The starting design was an 81-residue helical minibinder set against SarZ, a bacterial helix-turn-helix transcriptional regulator.

The target: MKNKEFDFSKMICFLLNSTSNAMIREYRPHLEEFQLTYPQYLVMMTLWNNDNILIKDISKETFFDSATLTPILKRLEEKSYIIRTQSLYDERGKIIKLTKEGKDLKDKTAHIFKNMECKIELSNEEQEDIIKICNKILSKLGN

The starting binder: GLRELFDQFMDALNRGETDEAAKILEEMADLVEKEGEKISKIDIEEIADQLAVVVYNQGLSPEDAEELYEALKDLQEKALQ

Predicted complex (target, then binder):
């Protein structure tokens, strides 16, 4: 049996990227019903956890830089899910706050996250192991 | 159709296959313009958001990023007609 130098089925980077793409594809048709893209959904989840925060705080949670976030936030504001206001303490900083519609969206979309968990059918132990391993990798690579 | 091309675009983009991703965007633009298929505003937003994320996360060259943004602009313009 020939020894493969690069077996993609055992390459961590390939598997993680492929898994992420598959999950995003599965989210997409469900998010469309609420006029959300997947990156917009990540921003909303950040705000549902911690409302009334700076753009830089969203950047830290999502790993999106400010140039990526600015058009995403503008579109969320156009949909009336958020409000952007000027920070009193940082003239260049904007504070992002959920509207009532944005807050209500959390419960209306709660089934999307639950349905993904049900579909991938990971045990609690498997889920805990994936989280631990991914965070270990991220800490080593500078995040 | 457009739905299949959308999924193919996402796969190519996330694998770093920028030439293929740009080609797929142009195929989508052709379906919209020449065959009258409709693409929703939310689908265009998803393409734009994902493109911006990948340009940053993968460190695409200015040339590769510009090629993709130009293909997206072409699709957006044809979707408005």
């Amino acid at each position: 049996m020939k020894n493969k130098e690069f077996d993609f089925s055992k390459m961590i980077c390939f598997l993680l990227n492929s898994t992420s793409n598959a999950m995003i594809r599965e989210y997409r048709p469900h998010l469309e019903e609420f006029q959300l893209t997947y990156p917009q959904y990540l921003v909303m989840m950040t705000l549902w956890n911690n409302d009334n925060i700076l753009i830089k705080d969203i950047s830290k949670e999502t790993f999106f830089d400010s140039a990526t976030l600015t058009p995403i936030l503008k579109r969320l504001e156009e949909k009336s899910y958020i409000i952007r206001t000027q920070s009193l303490y940082d003239e260049r900083g904007k504070i992002i706050k959920l509207t009532k519609e944005g807050k209500d969206l959390k419960d209306k979309t709660a089934h999307i996250f639950k349905n993904m968990e049900c579909k991938i059918e990971l045990s609690n132990e498997e889920q805990e192991d994936i989280i631990k391993i991914c965070n270990k990798i991220l800490s080593k690579l500078g995040n | 159709g457009l739905r299949e091309l959308f999924d193919q675009f996402m796969d190519a983009l996330n694998r770093g296959e920028t030439d293929e991703a740009a080609k797929i965007l142009e195929e989508m633009a052709d379906l919209v313009e020449k065959e009258g298929e409709k693409i929703s505003k939310i689908d265009i937003e998803e393409i734009a958001d994902q493109l911006a994320v990948v340009v940053y996360n993968q460190g695409l060259s200015p040339e590769d990023a510009e090629e993709l943004y130009e293909a997206l602009k072409d699709l957006q313009e044809k979707a408005l007609q």

The binder rested on its first and third helices. Helix 1 lay along the target's N21, R25 and R28. Helix 3 ran from the target's E32, past T37 and P39, to the loop holding F64 and D65. Midway along it, the binder's D49 hydrogen-bonded to the target's T37 and Q40 and formed a salt bridge with R75.

All structures and binding changes here came from computational prediction, with nothing measured. Each candidate carried two edits to the template, the best binder up to that point.

## Candidate 1: D11→E and N14→S

On helix 1, D11 formed a salt bridge with the target's R25, and N14 hydrogen-bonded to N21. The variant showed no real change in predicted affinity, so the template stayed. E11 lost the salt bridge, while S14 bonded to both N17 and N21 of the target, perhaps an even trade.

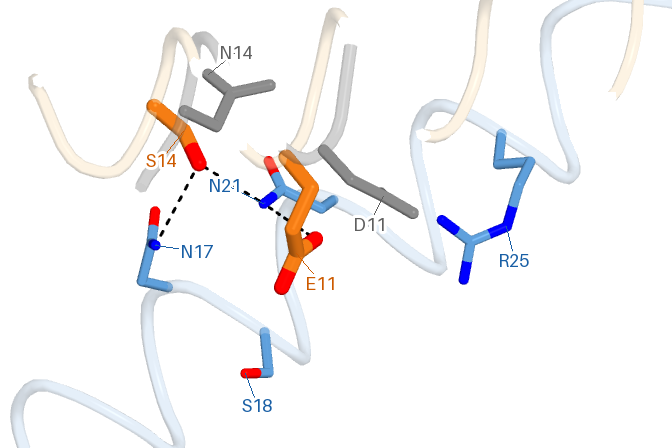
D11→E and N14→S beside the target's N17, N21 and R25, with old side chains gray, new ones orange and target residues blue. Throughout, dashed lines are the polar contacts of just the one model drawn; the description keeps to bonds found in a majority of the models.

## Candidate 2: E45→T and Q50→A

On helix 3, E45 hydrogen-bonded to the target's Q40, lay against R75 and paired with K79, while Q50 touched P39. Incorporating the edits sharply reduced predicted affinity, and the template was kept. No reliable pose emerged. Threonine is short and uncharged, a poor stand-in for an acid reaching toward lysine, though trimming Q50 may also have mattered.

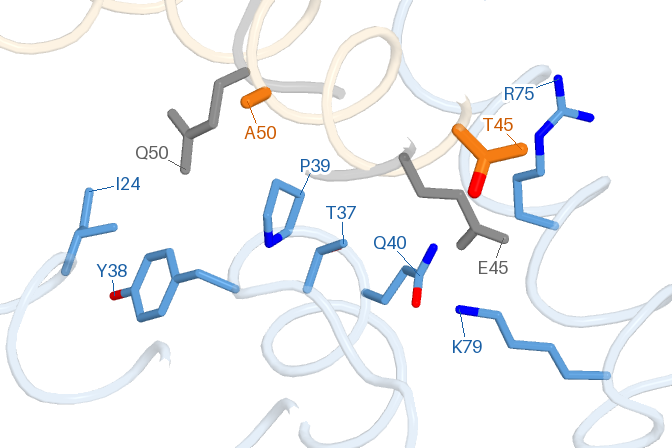
E45→T and Q50→A near the target's P39, Q40, R75 and K79.

## Candidate 3: D7→E and A52→L

D7 rested against the target's R25, and A52, on helix 3, grazed T68. After these edits, the modelled binder held on about as tightly as the template, which remained. E7 formed salt bridges with the target's R25 and R28, and L52 met T68 and P71. The contacts did not explain why these additions brought no gain.

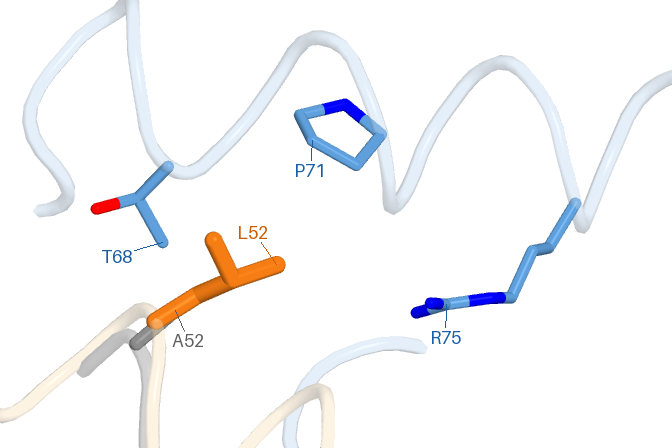
A52→L beside the target's T68, P71 and R75.

## Candidate 4: F6→L and E46→Q

F6, on helix 1, leaned on the target's R28. E46, on helix 3, touched T37 and hydrogen-bonded to the Y38 backbone. With both edits made, the binder was predicted to bind about equally well, and neither was kept. L6 scarcely reached R28, while Q46 bonded to R28 and E32. The binder's R3 gained a salt bridge and its D43 lost one, so the changes may have cancelled.

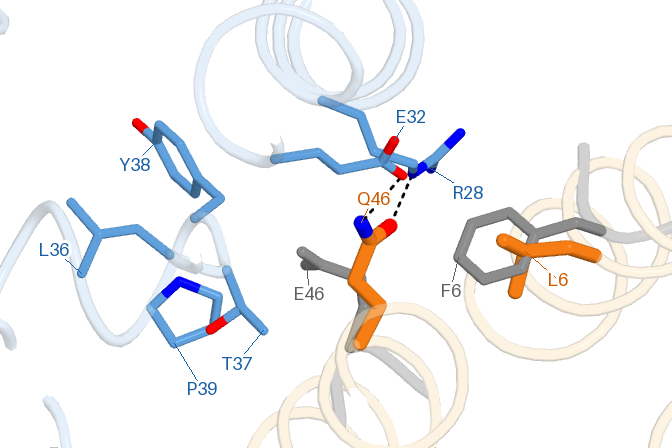
F6→L and E46→Q around the target's R28, E32, T37 and Y38.

## Candidate 5: Q50→W and Y56→H

Q50 touched only the target's P39, and Y56, farther along helix 3, lay against D65. Placed in the template, the edits shifted predicted binding favorably, and both were carried forward. W50 spread across the target's I24, Y38 and P39, a greasy patch that plausibly suited a broad aromatic ring. H56 settled against A67 and T68, and the binder's N57 gained bonds to the F63 and D65 backbone. Either edit could have driven the gain.

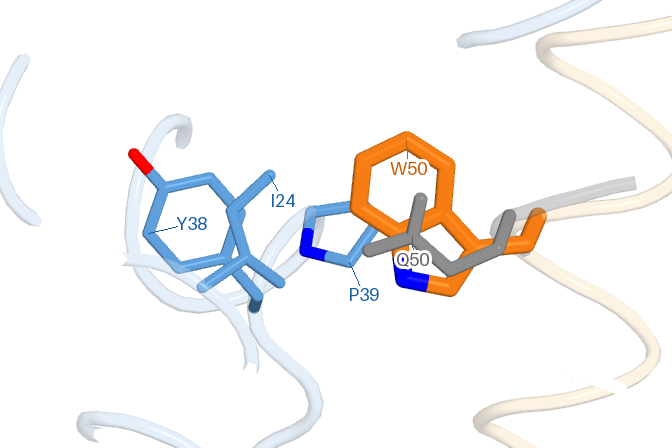
Q50→W against the target's I24, Y38 and P39.

## Candidate 6: F6→Y and E45→Y

F6 still lay on the target's R28, and E45 met Q40, R75 and K79. The edits were expected to weaken binding greatly and were dropped. The complex could not be modelled with confidence. Position 6 gained only a hydroxyl, so the likelier cause was replacing the charge at 45 with a bulky neutral ring.

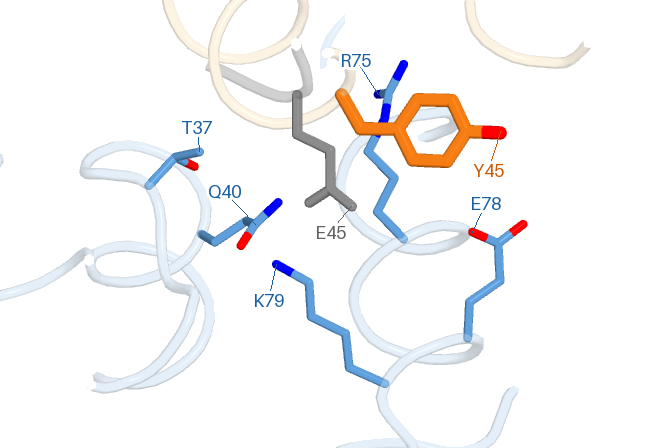
E45→Y near the target's Q40, R75 and K79.

## Candidate 7: I42→A and E46→L

Early in helix 3, I42 nestled against the target's E32, Q35, L36 and T37, while E46 bonded to the Y38 backbone. This variant showed a large loss in predicted affinity and was discarded. Its placement was uncertain. Alanine would fill little of isoleucine's space, and a leucine side chain cannot hydrogen-bond, so both were plausible causes.

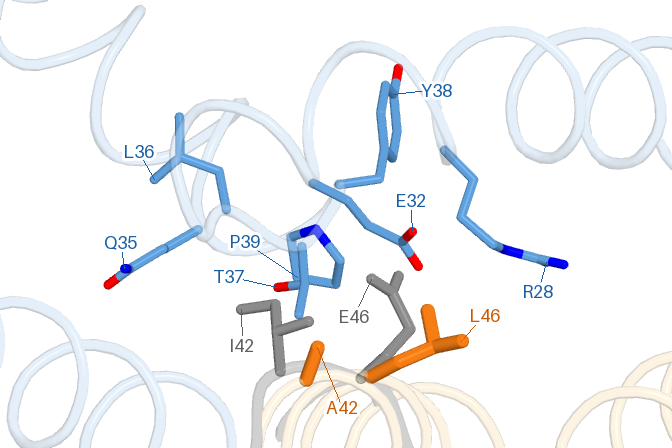
I42→A and E46→L along the target's E32, Q35, L36, T37 and Y38.

## Candidate 8: A52→L and H56→L

Both A52 and H56 contacted the target's T68, and H56 also touched A67. Incorporating the leucines cut predicted affinity steeply, leaving the template in place. L56 kept those neighbors, but L52 moved from T68 to P71, and the binder's N57 lost both bonds to the target's backbone. Since L52 had been tolerated earlier, suspicion fell on L56, or on the pair crowding this end of the helix.

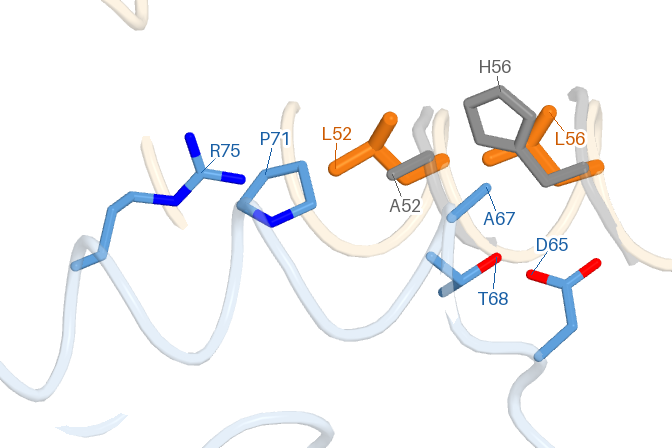
A52→L and H56→L beside the target's A67, T68 and P71.

## Candidate 9: F6→E and V53→S

F6 covered the target's R28, and V53, on helix 3, sat against F64 and T68. After the edits, the binder was predicted to hold on far more loosely than the template, and they were set aside. There was no dependable pose to inspect. An acid should suit an arginine, so the likelier problem was small, polar serine failing to cover F64.

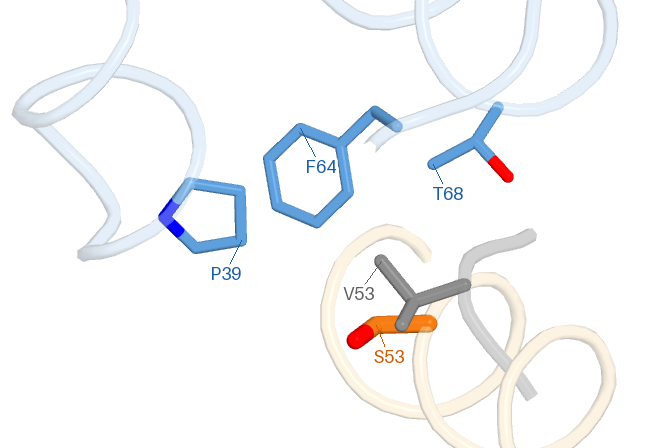
V53→S near the target's P39, F64 and T68.

## Candidate 10: F6→Y and E45→K

These edits again replaced the ring on the target's R28 and the acid paired with K79. With them, the binder was predicted to bind much worse, so the template stood. No convincing complex formed in the model. A lysine at 45 would face the target's positive R75 and K79, probably turning attraction into repulsion.

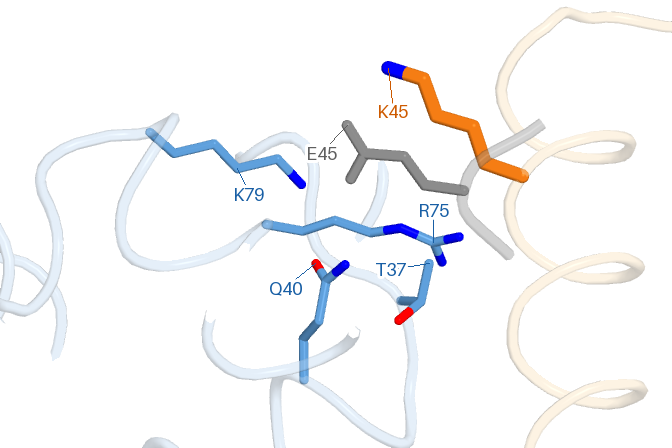
E45→K near the target's Q40, R75 and K79.

## Candidate 11: N14→T and H56→N

In this template, N14 only brushed the target's N17 and N21, while H56 rested on A67 and T68. The edits moved predicted binding in a favorable direction, and this candidate became the template. T14 hydrogen-bonded to both asparagines and N56 to T68, although the binder's N57 lost its bond to the D65 backbone. Compact polar side chains seemed to fit both sites, but their contributions could not be separated.

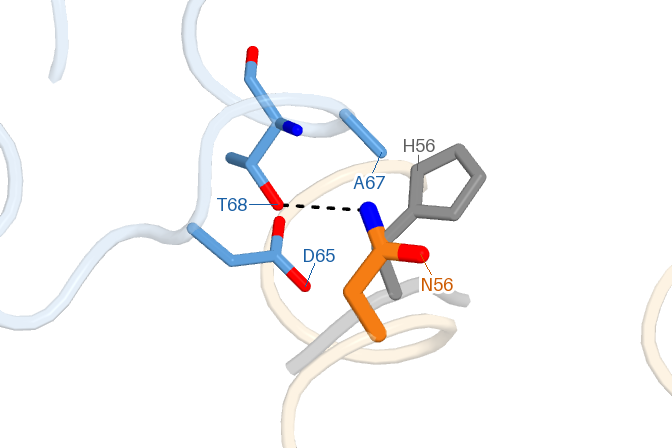
H56→N beside the target's D65, A67 and T68.

## Candidate 12: F6→W and D43→N

F6 lay against the target's R28. D43, on helix 3, formed a salt bridge with that arginine but sat near the like-charged E32. The edits were expected to weaken binding and were not kept. W6 still touched R28, N43 made only a neutral hydrogen bond to it, and the binder's N56 lost its bond to T68. Removing a negative charge beside R28 may have contributed.

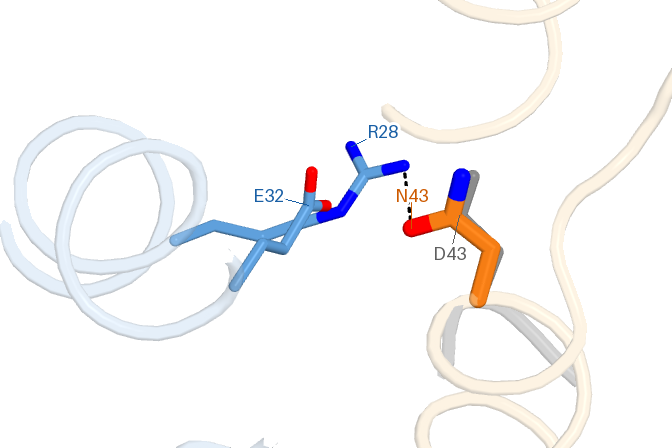
D43→N beside the target's R28 and E32.

## Candidate 13: F6→E and D43→E

The same two residues, the ring and the acid flanking the target's R28, both became glutamate. The variant showed a gain in predicted affinity and took over as the template. E6 formed a salt bridge with R28, while E43 made little contact with R28 or E32. Helix 1 now supplied this charge pairing, which may have eased the repulsion at E32. The result also pointed toward V53→S as the trouble in candidate 9.

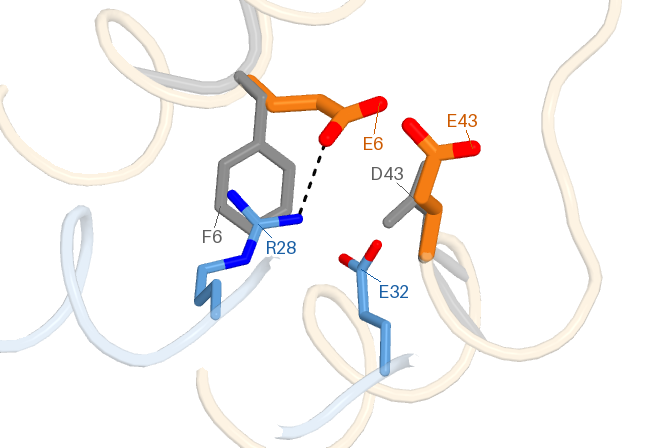
F6→E and D43→E around the target's R28 and E32.

## Candidate 14: D7→A and E45→N

D7 now touched the target's R25 and paired with R28, while E45 kept its hold on Q40, R75 and K79. Incorporating these edits lowered predicted affinity drastically, and both were dropped. The pose was too uncertain to read. Each helix had lost an acid facing basic target residues, and either loss could have been responsible.

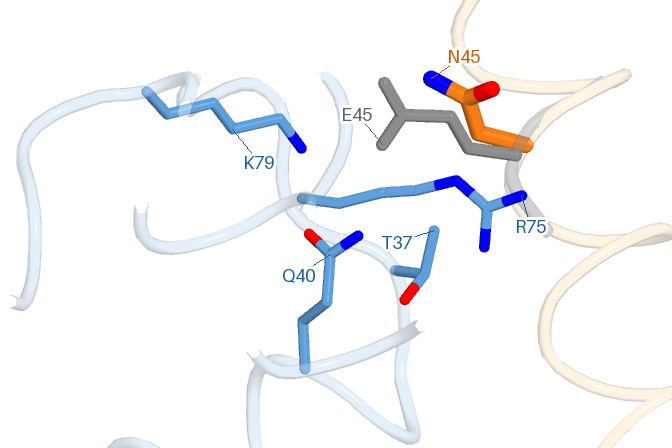
E45→N near the target's Q40, R75 and K79.

## Candidate 15: S40→D and I42→W

S40, in the loop before helix 3, had no consistent partner, while I42 fitted against the target's E32, Q35 and L36. After the edits, the modelled hold was far looser than the template's, so the template remained. D40 brought a negative charge close to E32, and W42 gave up L36 for R28. Repulsion, an oversized ring or both could explain the drop.

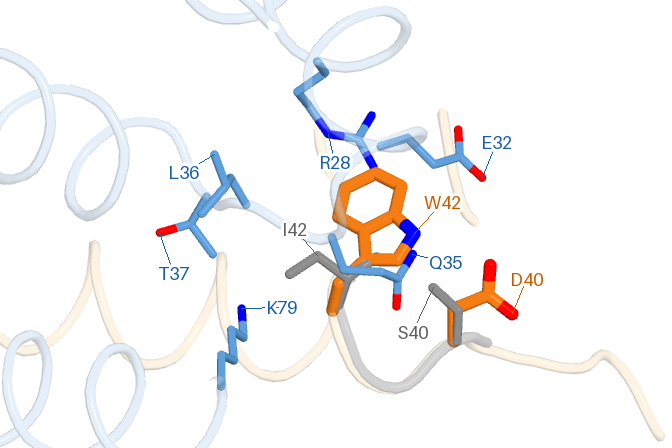
S40→D and I42→W near the target's R28, E32, Q35 and L36.

## Candidate 16: E43→D and A48→V

E43 only skimmed the target's R28 and E32, and A48, also on helix 3, skimmed R75. With these edits, the binder was predicted to bind far worse, and neither was adopted. D43 regained its salt bridge with R28 and its closeness to E32, while V48 remained marginal. The contacts did not explain so large a loss, though valine is less comfortable in a helix than alanine.

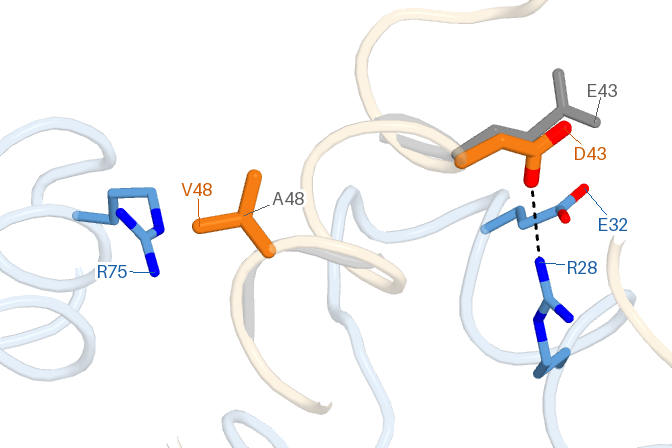
E43→D and A48→V with the target's R28, E32 and R75.

## Candidate 17: E6→D and E43→K

E6 paired with the target's R28, and E43 sat at the fringe of R28 and E32. In the template, these edits shifted predicted binding unfavorably, so they were left out. D6 kept the salt bridge, and K43 paired with E32, but the binder's R3 lost its own bridge to E32. The lysine may simply have displaced R3 while adding positive charge near R28.

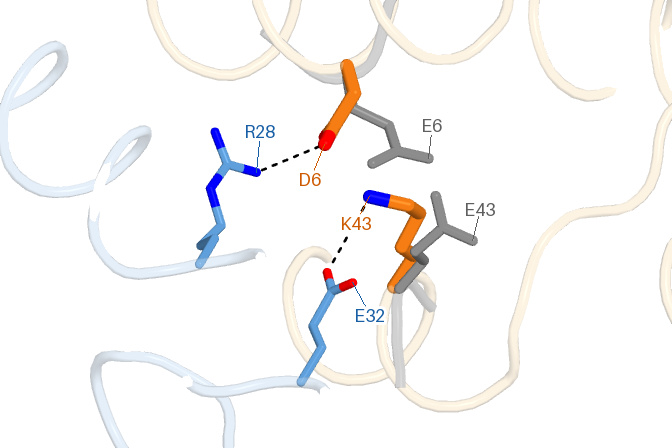
E6→D and E43→K beside the target's R28 and E32.

## Candidate 18: I42→E and E43→S

I42 lay against the target's E32, Q35 and L36, with E43 loosely placed next door. The edits were expected to weaken binding severely, and the template was retained. E42 touched only E32, S43 hydrogen-bonded to R28, and the binder's E46 lost a salt bridge with R28. Swapping hydrophobic packing for an acid beside another acid was the likely cost.

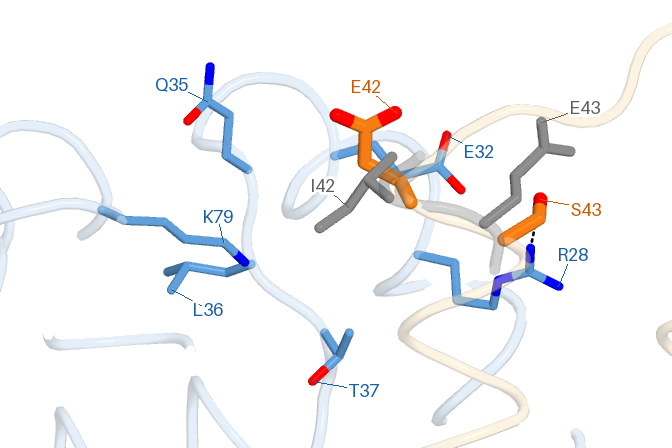
I42→E and E43→S near the target's R28, E32, Q35 and L36.

## The final design

The best design was candidate 13: GLRELEDQFMDALTRGETDEAAKILEEMADLVEKEGEKISKIEIEEIADWLAVVVNNQGLSPEDAEELYEALKDLQEKALQ

Relative to the start, it carried F6→E, N14→T, D43→E, Q50→W and Y56→N. Its predicted binding was far better, and its interface was modelled with confidence.

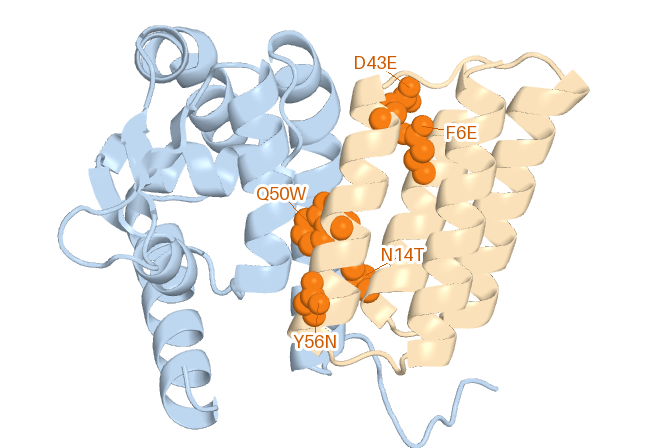
The final complex, with the target pale blue, the binder pale orange and side chains that differ from the start as orange spheres.

## What SarZ wants from a binder

The predictions favored acids facing the target's two basic patches. The binder's E6, D7, D11 and E46 served R25 and R28, while E45 and D49 served K79, R75 and Q40. D49 was never edited, but every candidate that replaced E45 lost its reliable pose.

They also favored well-fitted hydrophobic side chains on helix 3: isoleucine at 42 against the target's Q35 and L36, tryptophan at 50 over I24, Y38 and P39, and valine at 53 against F64. At the edges, they preferred small hydrogen-bonding residues, with T14 facing the target's N17 and N21, and N56 and N57 facing T68 and the F63 backbone.

They argued against removing the charge at 45, making 42 smaller, bulkier or acidic, putting serine at 53, pairing leucines at 52 and 56, and crowding acids against the target's E32. Because edits always came in pairs, these preferences remain inferences about individual positions.